# Fitting a nanobody to glycerol dehydratase

How does a binder grip a surface that is both greasy and charged? This site, on glycerol dehydratase from Eubacteriales Family XIII. Incertae Sedis, mixed hydrophobic side chains with lysines and arginines, largely on loops. Covering the first kind can pay, but burying the second without a partner can cost.

The target sequence, possibly a single domain of the enzyme: MLISEGSKPAIMIHVNEKFGGENILDQICHGIEEEGIPYEVKVVNGRDHIAMAYEACQTSRLGVGIGITEGYIALHYEKLEAESPLFCISTHEDMEKIRSMGTNGARLVKRMPFKNLRE

The starting nanobody: QVQLVESGGGLVQAGGSLRLSCAASGRISSFKSEGWFRQAPGKEREFVAVVIPIIDIIDYAHSVKGRFTISRDNAKNTVYLQMNSLKPEDTAVYYCAVDQDFFLEIDSAYWGQGTQVTVSS

Backbone model:
């Protein structure tokens, strides 16, 4: 067994450098925390929430990534095609839907049914 | 356009079993969730079971957990509902449904024509 130690298993959250929405990030993180799954936040040079989420899920040892920009949030999964995330919402949605993006990332890790984002 | 054809319904005694099938054809590549609903006379259509194949998530209505099993044959593009320990309250028209979203919901789903299941006491 020659396994190099990288980051611990975690949902990866990528936020871009110009992201000023700490309230949005807090809601997403609370959604993950409530489900009991570890996560890490990294500031990146991306501007495309989908590409950021895809890179995050490819880096995550749990295979789940979230990309957050000023305008949009994407939740992605390692087995999906790069341009086809699981979920994508505007940062202008209500805070319950924003928190549910985090919840759904954690539920994906646990293979549990997602919270409905249609409303 | 997608086409869904249910089969396997019928009359069965309480405690018996039936297996429903739903064969999908047409433009099926855009669908992410697949499953079953049912509607008893005079009642609203209710969720029964769903599978989300790409991420291996399955869920059931509480009333059927442990008795019904949803499964999928990817080669045949067919979804199955194995119904065991059937009760008279399971009597309904069973509808196959698919959705382009990971949530299988009445308002957005595409529907089959339904198959009657009747459970006699």
């Amino acid at each position: 067994m020659l396994i190099s130690e990288g980051s611990k298993p975690a949902i990866m959250i990528h936020v871009n450098e110009k992201f000023g929405g700490e309230n949005i990030l807090d809601q997403i993180c609370h959604g993950i925390e409530e489900e009991g799954i570890p996560y890490e936040v990294k500031v990146v040079n991306g501007r495309d929430h989908i590409a950021m989420a895809y890179e995050a899920c490819q880096t995550s040892r749990l295979g789940v990534g979230i990309g957050i920009t000023e305008g949009y949030i994407a939740l992605h999964y390692e087995k999906l095609e790069a341009e086809s995330p699981l979920f994508c919402i505007s940062t202008h949605e209500d805070m319950e839907k924003i928190r549910s993006m985090g919840t759904n990332g954690a539920r994906l890790v646990k293979r549990m049914p997602f919270k409905n984002l249609r409303e | 356009q997608v086409q869904l054809v249910e089969s396997g319904g019928g009359l069965v005694q309480a405690g018996g079993s039936l297996r429903l099938s739903c064969a999908a054809s047409g433009r099926i590549s855009s669908f992410k969730s697949e499953g079953w609903f049912r509607q008893a006379p005079g009642k609203e259509r209710e969720f029964v079971a769903v599978v989300i194949p790409i991420i291996d998530i399955i869920d059931y209505a509480h009333s059927v957990k442990g008795r019904f099993t949803i499964s999928r044959d990817n080669a045949k593009n067919t979804v199955y509902l194995q119904m065991n320990s059937l009760k008279p309250e399971d009597t309904a028209v069973y509808y196959c449904a698919v959705d382009q979203d990971f949530f299988l919901e009445i308002d957005s789903a595409y529907w089959g024509q339904g198959t009657q299941v009747t459970v006699s006491s």

Every structure and binding outcome here was predicted by computation, and none was measured. Each trial mutated the parent, meaning the best design so far, and was compared with it. Numbering runs sequentially along each chain and follows no antibody scheme.

## 1. D99->P

We began in the nanobody's CDR3, swapping aspartate for proline. The starting design had no reliable placement on the target, so D99 had no known partners. The result was a predicted loss, with placement still uncertain. Proline restricts the backbone, which this loop may not have tolerated.

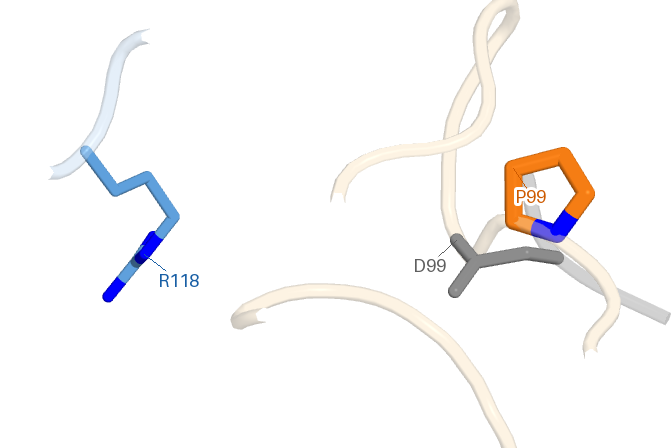
D99->P with target R118, showing the old side chain in gray, the new one in orange and the target in blue. Only one of the repeated predictions is pictured each time, with dashes for its possible hydrogen bonds; the description keeps to bonds found in a majority of the models.

## 2. F102->S

Next, CDR3's F102, also without established contacts, shrank to serine. The predicted effect was negative. No dependable pose emerged, but the missing ring may have been useful packing surface.

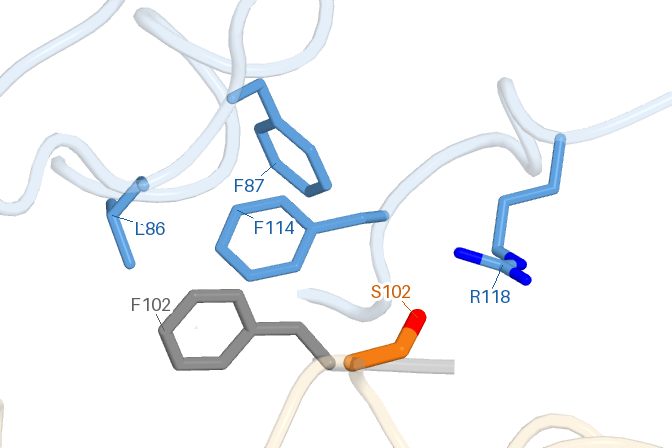
F102->S with target L86, F87, F114 and R118.

## 3. I55->Y

In CDR2, tyrosine replaced I55, whose partners were unknown. This gave a predicted loss. The binding geometry stayed unresolved, so we could not tell whether the larger ring was crowded.

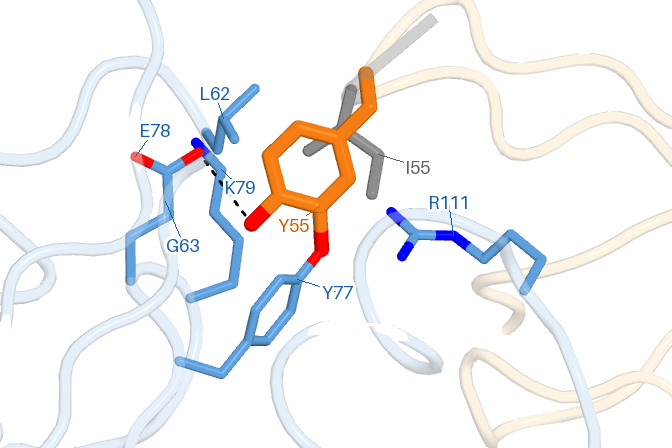
I55->Y with target Y77, E78, K79 and R111, the old binder overlaid on the new pose.

## 4. S108->T

The nanobody's S108, in CDR3 and without assigned contacts, gained a methyl group. Predicted binding was essentially unchanged, and the pose stayed uncertain. Threonine may simply have been too similar to matter, and we kept the parent.

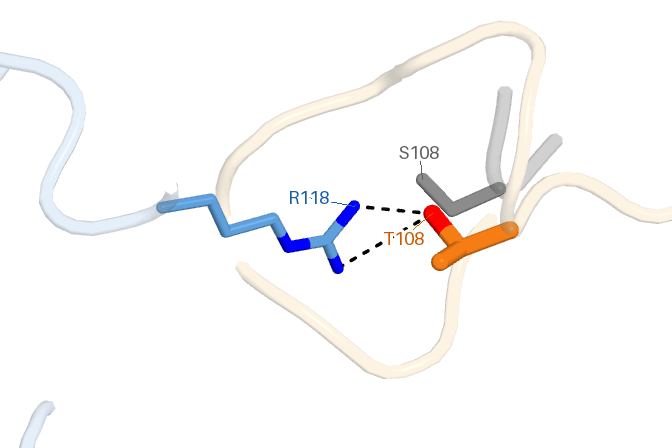
S108->T with target R118.

## 5. F103->W

CDR3's F103, its neighbors on the target still undefined, grew to tryptophan. A predicted loss followed. The double ring may have been too bulky, though no trustworthy structure could confirm it.

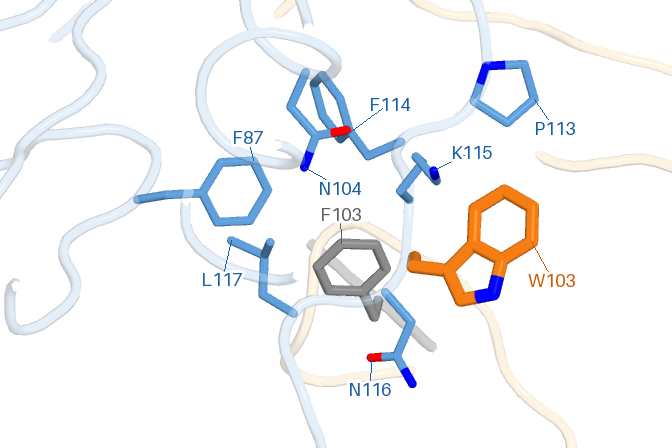
F103->W with target F87, F114, K115 and N116.

## 6. I57->P and F102->I

This trial put proline in CDR2 and isoleucine in CDR3, at positions with no known contacts. Together, their predicted effect was negative. The nanobody remained unplaced, and either the constrained backbone or the lost ring could have been responsible.

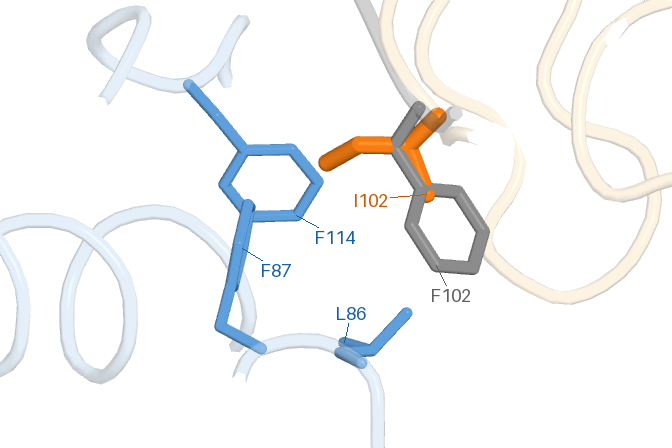
F102->I with target L86, F87 and F114.

## 7. D56->N and F103->W

Here the tryptophan returned, paired with neutralization of CDR2's D56. Neither original residue had identifiable partners. The pair produced a predicted loss and no settled pose. Asparagine did not rescue the tryptophan, but its own effect was unknown.

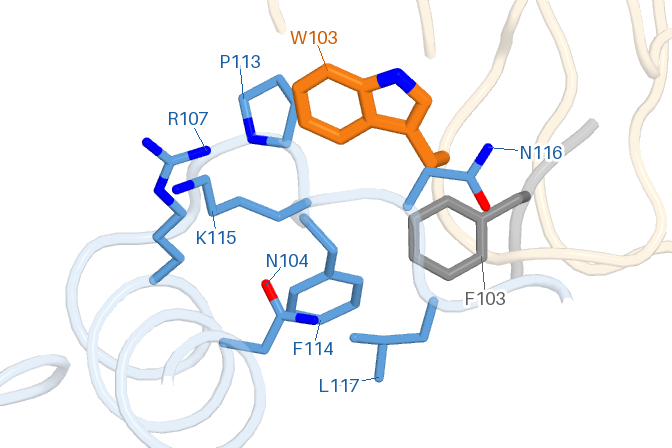
F103->W with target P113, F114, K115 and N116.

## 8. D99->Q

Back at CDR3's D99, still without known contacts, glutamine replaced the acid. The predicted effect was about neutral, so the parent stayed. With the pose unresolved, we could only infer that this charge mattered little in the starting design.

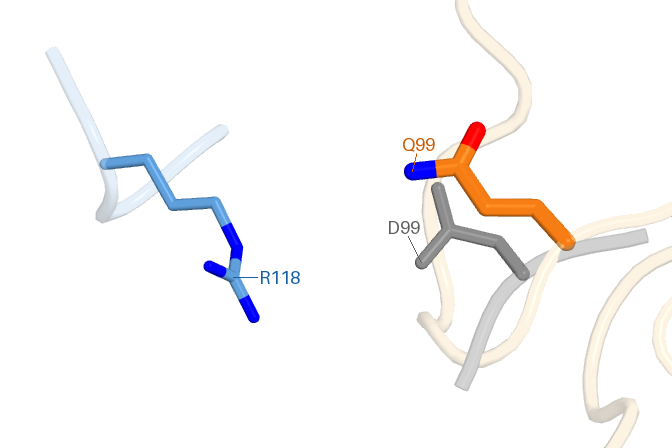
D99->Q with target R118.

## 9. S108->Y

The nanobody's S108, with no partner yet identified, became tyrosine. The prediction was a loss, again without a firm placement. Since threonine had been tolerated, this position may have preferred small side chains.

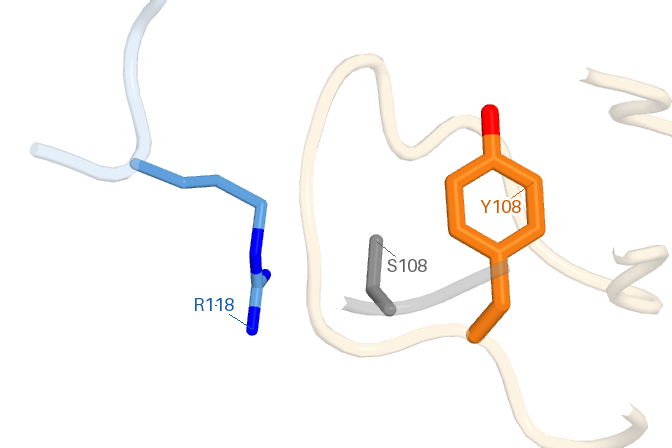
S108->Y with target R118.

## 10. I57->E

CDR2's I57, whose contacts were undetermined, became glutamate. The predicted effect was negative. No reliable pose explained it, but adding an acid was evidently not enough to engage this basic surface.

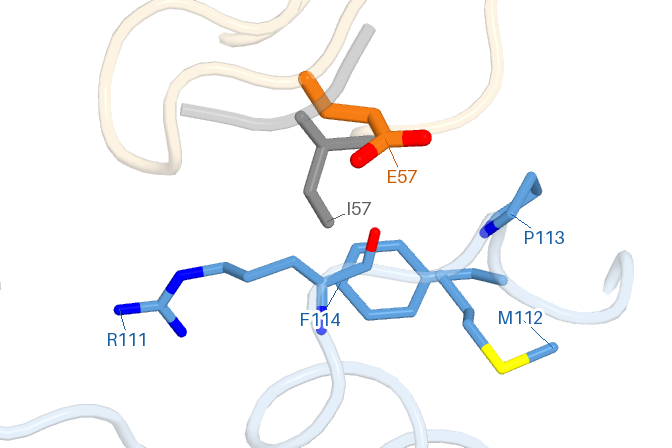
I57->E with target R111, M112, P113 and F114.

## 11. F102->Y

We returned to CDR3's F102, still without defined partners, and added a hydroxyl. This brought a predicted gain, and the mutant became the parent.

The nanobody now had a credible pose, with Y102 against the target's strand residues L86 and F87. Serine had lost ground here, as had isoleucine in a pair, so an aromatic ring probably suited this hydrophobic patch. The hydroxyl may have helped orient it.

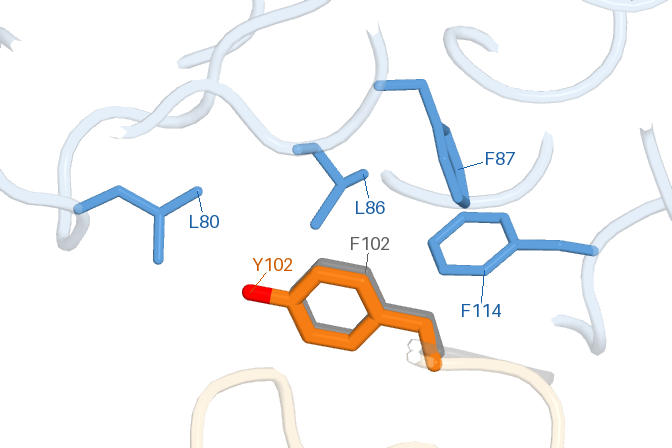
F102->Y with target L80, L86, F87 and F114.

## 12. E105->Y

CDR3's E105 made a hydrogen bond to target N116 and a salt bridge with target R118. We replaced it with tyrosine. The predicted effect was positive, and Y105 was carried forward.

The ring lay against R118, while the nanobody's D107 took up a salt bridge with that arginine. Y102 also reached target L80, although F103 left target K115. Arginine's flat, charged end pairs well with aromatic rings, so the loop may have added packing while keeping a charge partner.

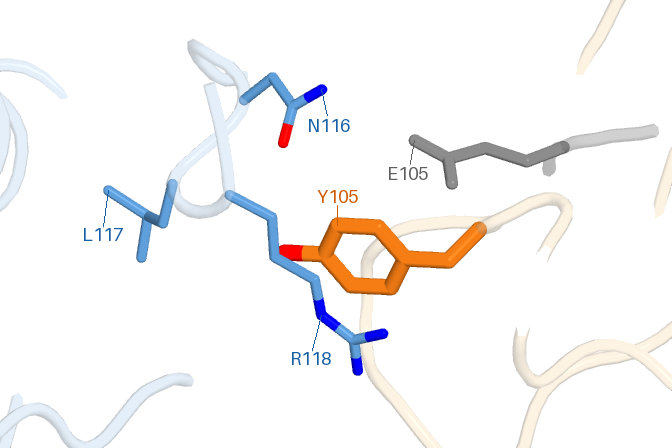
E105->Y with target N116, L117 and R118.

## 13. I54->L and Y105->F

CDR2's I54, which rested on target L80, became leucine, and Y105, on target R118, became phenylalanine. The combination registered a predicted loss.

L54 still met L80, and F105 touched both N116 and R118. Elsewhere in the nanobody, F103 regained target K115 and Y102 lost target L80. That last change may have mattered, but neither mutation could be blamed individually.

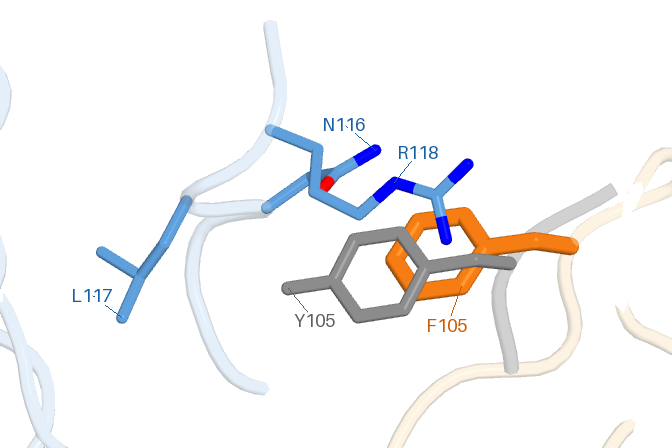
Y105->F with target N116, L117 and R118.

## 14. Y105->I

Now Y105 alone changed, trading the ring that covered target R118 for isoleucine. The predicted loss was large, and the pose became unreliable. Hydrophobicity alone apparently did not suffice, perhaps because a branched chain offered the arginine no flat face.

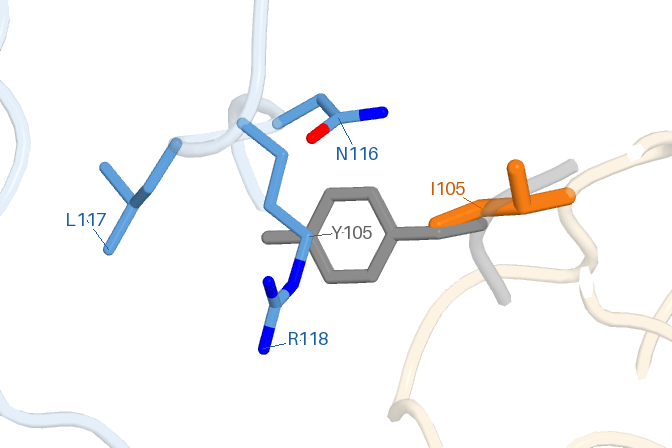
Y105->I with target N116, L117 and R118.

## 15. F103->Q and Y105->W

In CDR3, F103 sat against target F114 and N116, and Y105 against target R118. They became glutamine and tryptophan, respectively. The predicted effect was strongly negative.

Q103 touched target F87 instead, while W105 contacted N116 and R118. Losing the ring beside F114 was a plausible cause, but the bulkier tryptophan could also have contributed.

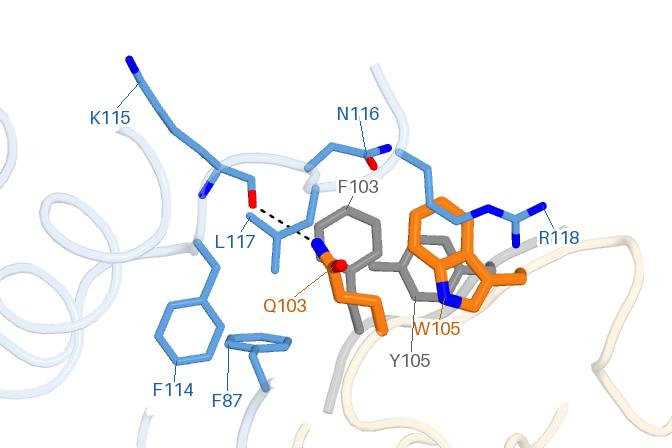
F103->Q and Y105->W with target F87, F114, N116 and R118.

## 16. D59->I

CDR2's D59 lay against target P113, and we changed it to isoleucine. A large predicted gain made this design the parent.

The pose shifted, and I59 nestled along target R111, M112, P113 and F114. The nanobody's framework F47 reached P113, and its I55 moved from target L108 to K79 and L80. Its I52 and I54 lost target F114 and L80, respectively. An aspartate is costly to bury against proline, so a nonpolar replacement probably let this face settle more closely.

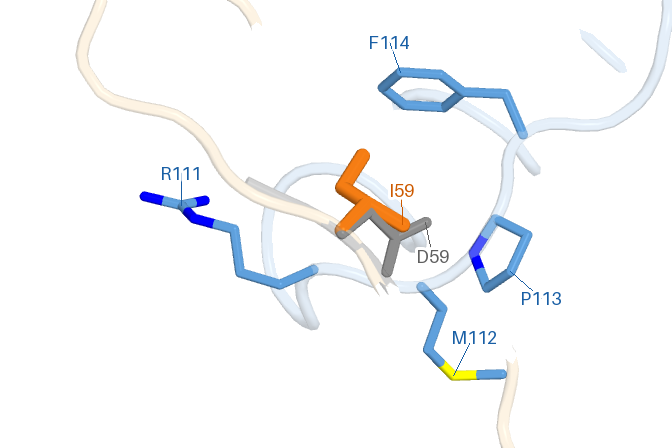
D59->I with target R111, M112, P113 and F114, the old binder overlaid on the new pose.

## 17. I52->L and D101->N

CDR2's I52, which only grazed target L86, became leucine. CDR3's D101, salt-bridged to target R118, became asparagine. The pair yielded a predicted gain, and both were kept.

L52 just brushed target F114, and N101 hydrogen-bonded to R118, while Y102 lost a hydrogen bond to target S84. These contacts did not explain the gain, and neither mutation was tested alone.

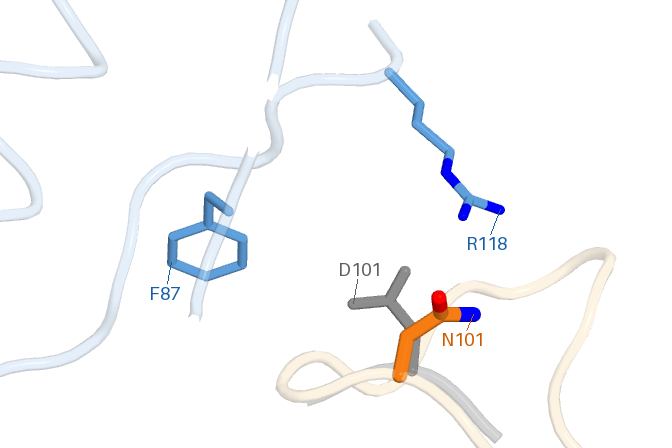
D101->N with target F87 and R118.

## What this target wants

The best design overall carried I52->L, D59->I, D101->N, F102->Y and E105->Y. It showed a large predicted gain over the start and a confidently modelled interface.

Its sequence: QVQLVESGGGLVQAGGSLRLSCAASGRISSFKSEGWFRQAPGKEREFVAVVLPIIDIIIYAHSVKGRFTISRDNAKNTVYLQMNSLKPEDTAVYYCAVDQNYFLYIDSAYWGQGTQVTVSS

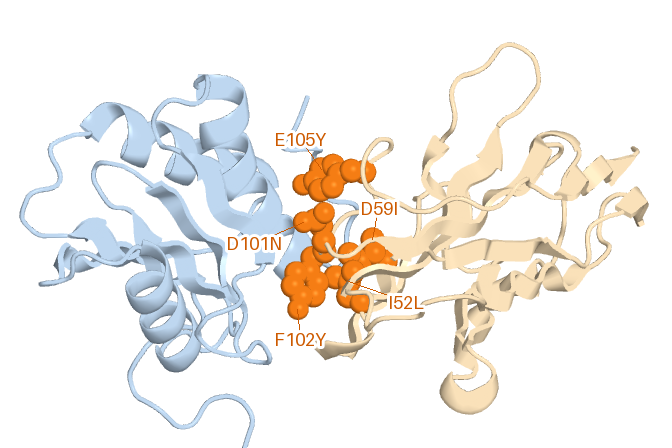
The final complex, with the target in pale blue, the nanobody in pale orange and side chains that differ from the start as orange spheres.

The predictions favored nonpolar side chains on the nanobody's CDR2 face. I59 covered target R111 through F114, with framework F47 joining it on P113. I55 lay on target Y77, K79 and L80, and I57 on Y77 and R111.

In CDR3, they favored aromatic rings. Y102 rested on target L80 and L86, F103 on F87, F114, K115 and N116, and Y105 on N116 and R118. At nanobody position 101, a neutral hydrogen-bonding partner for R118 was acceptable.

They argued against acids at nanobody positions 57, 59 and 105, despite the positive charges nearby. They also disfavored serine at 102, isoleucine at 105, proline at 99, and extra bulk at 55, 103 and 108, although most of those trials lacked a reliable pose. Overall, the predictions favored well-fitted packing, even against the target's arginines, over simply matching their charge.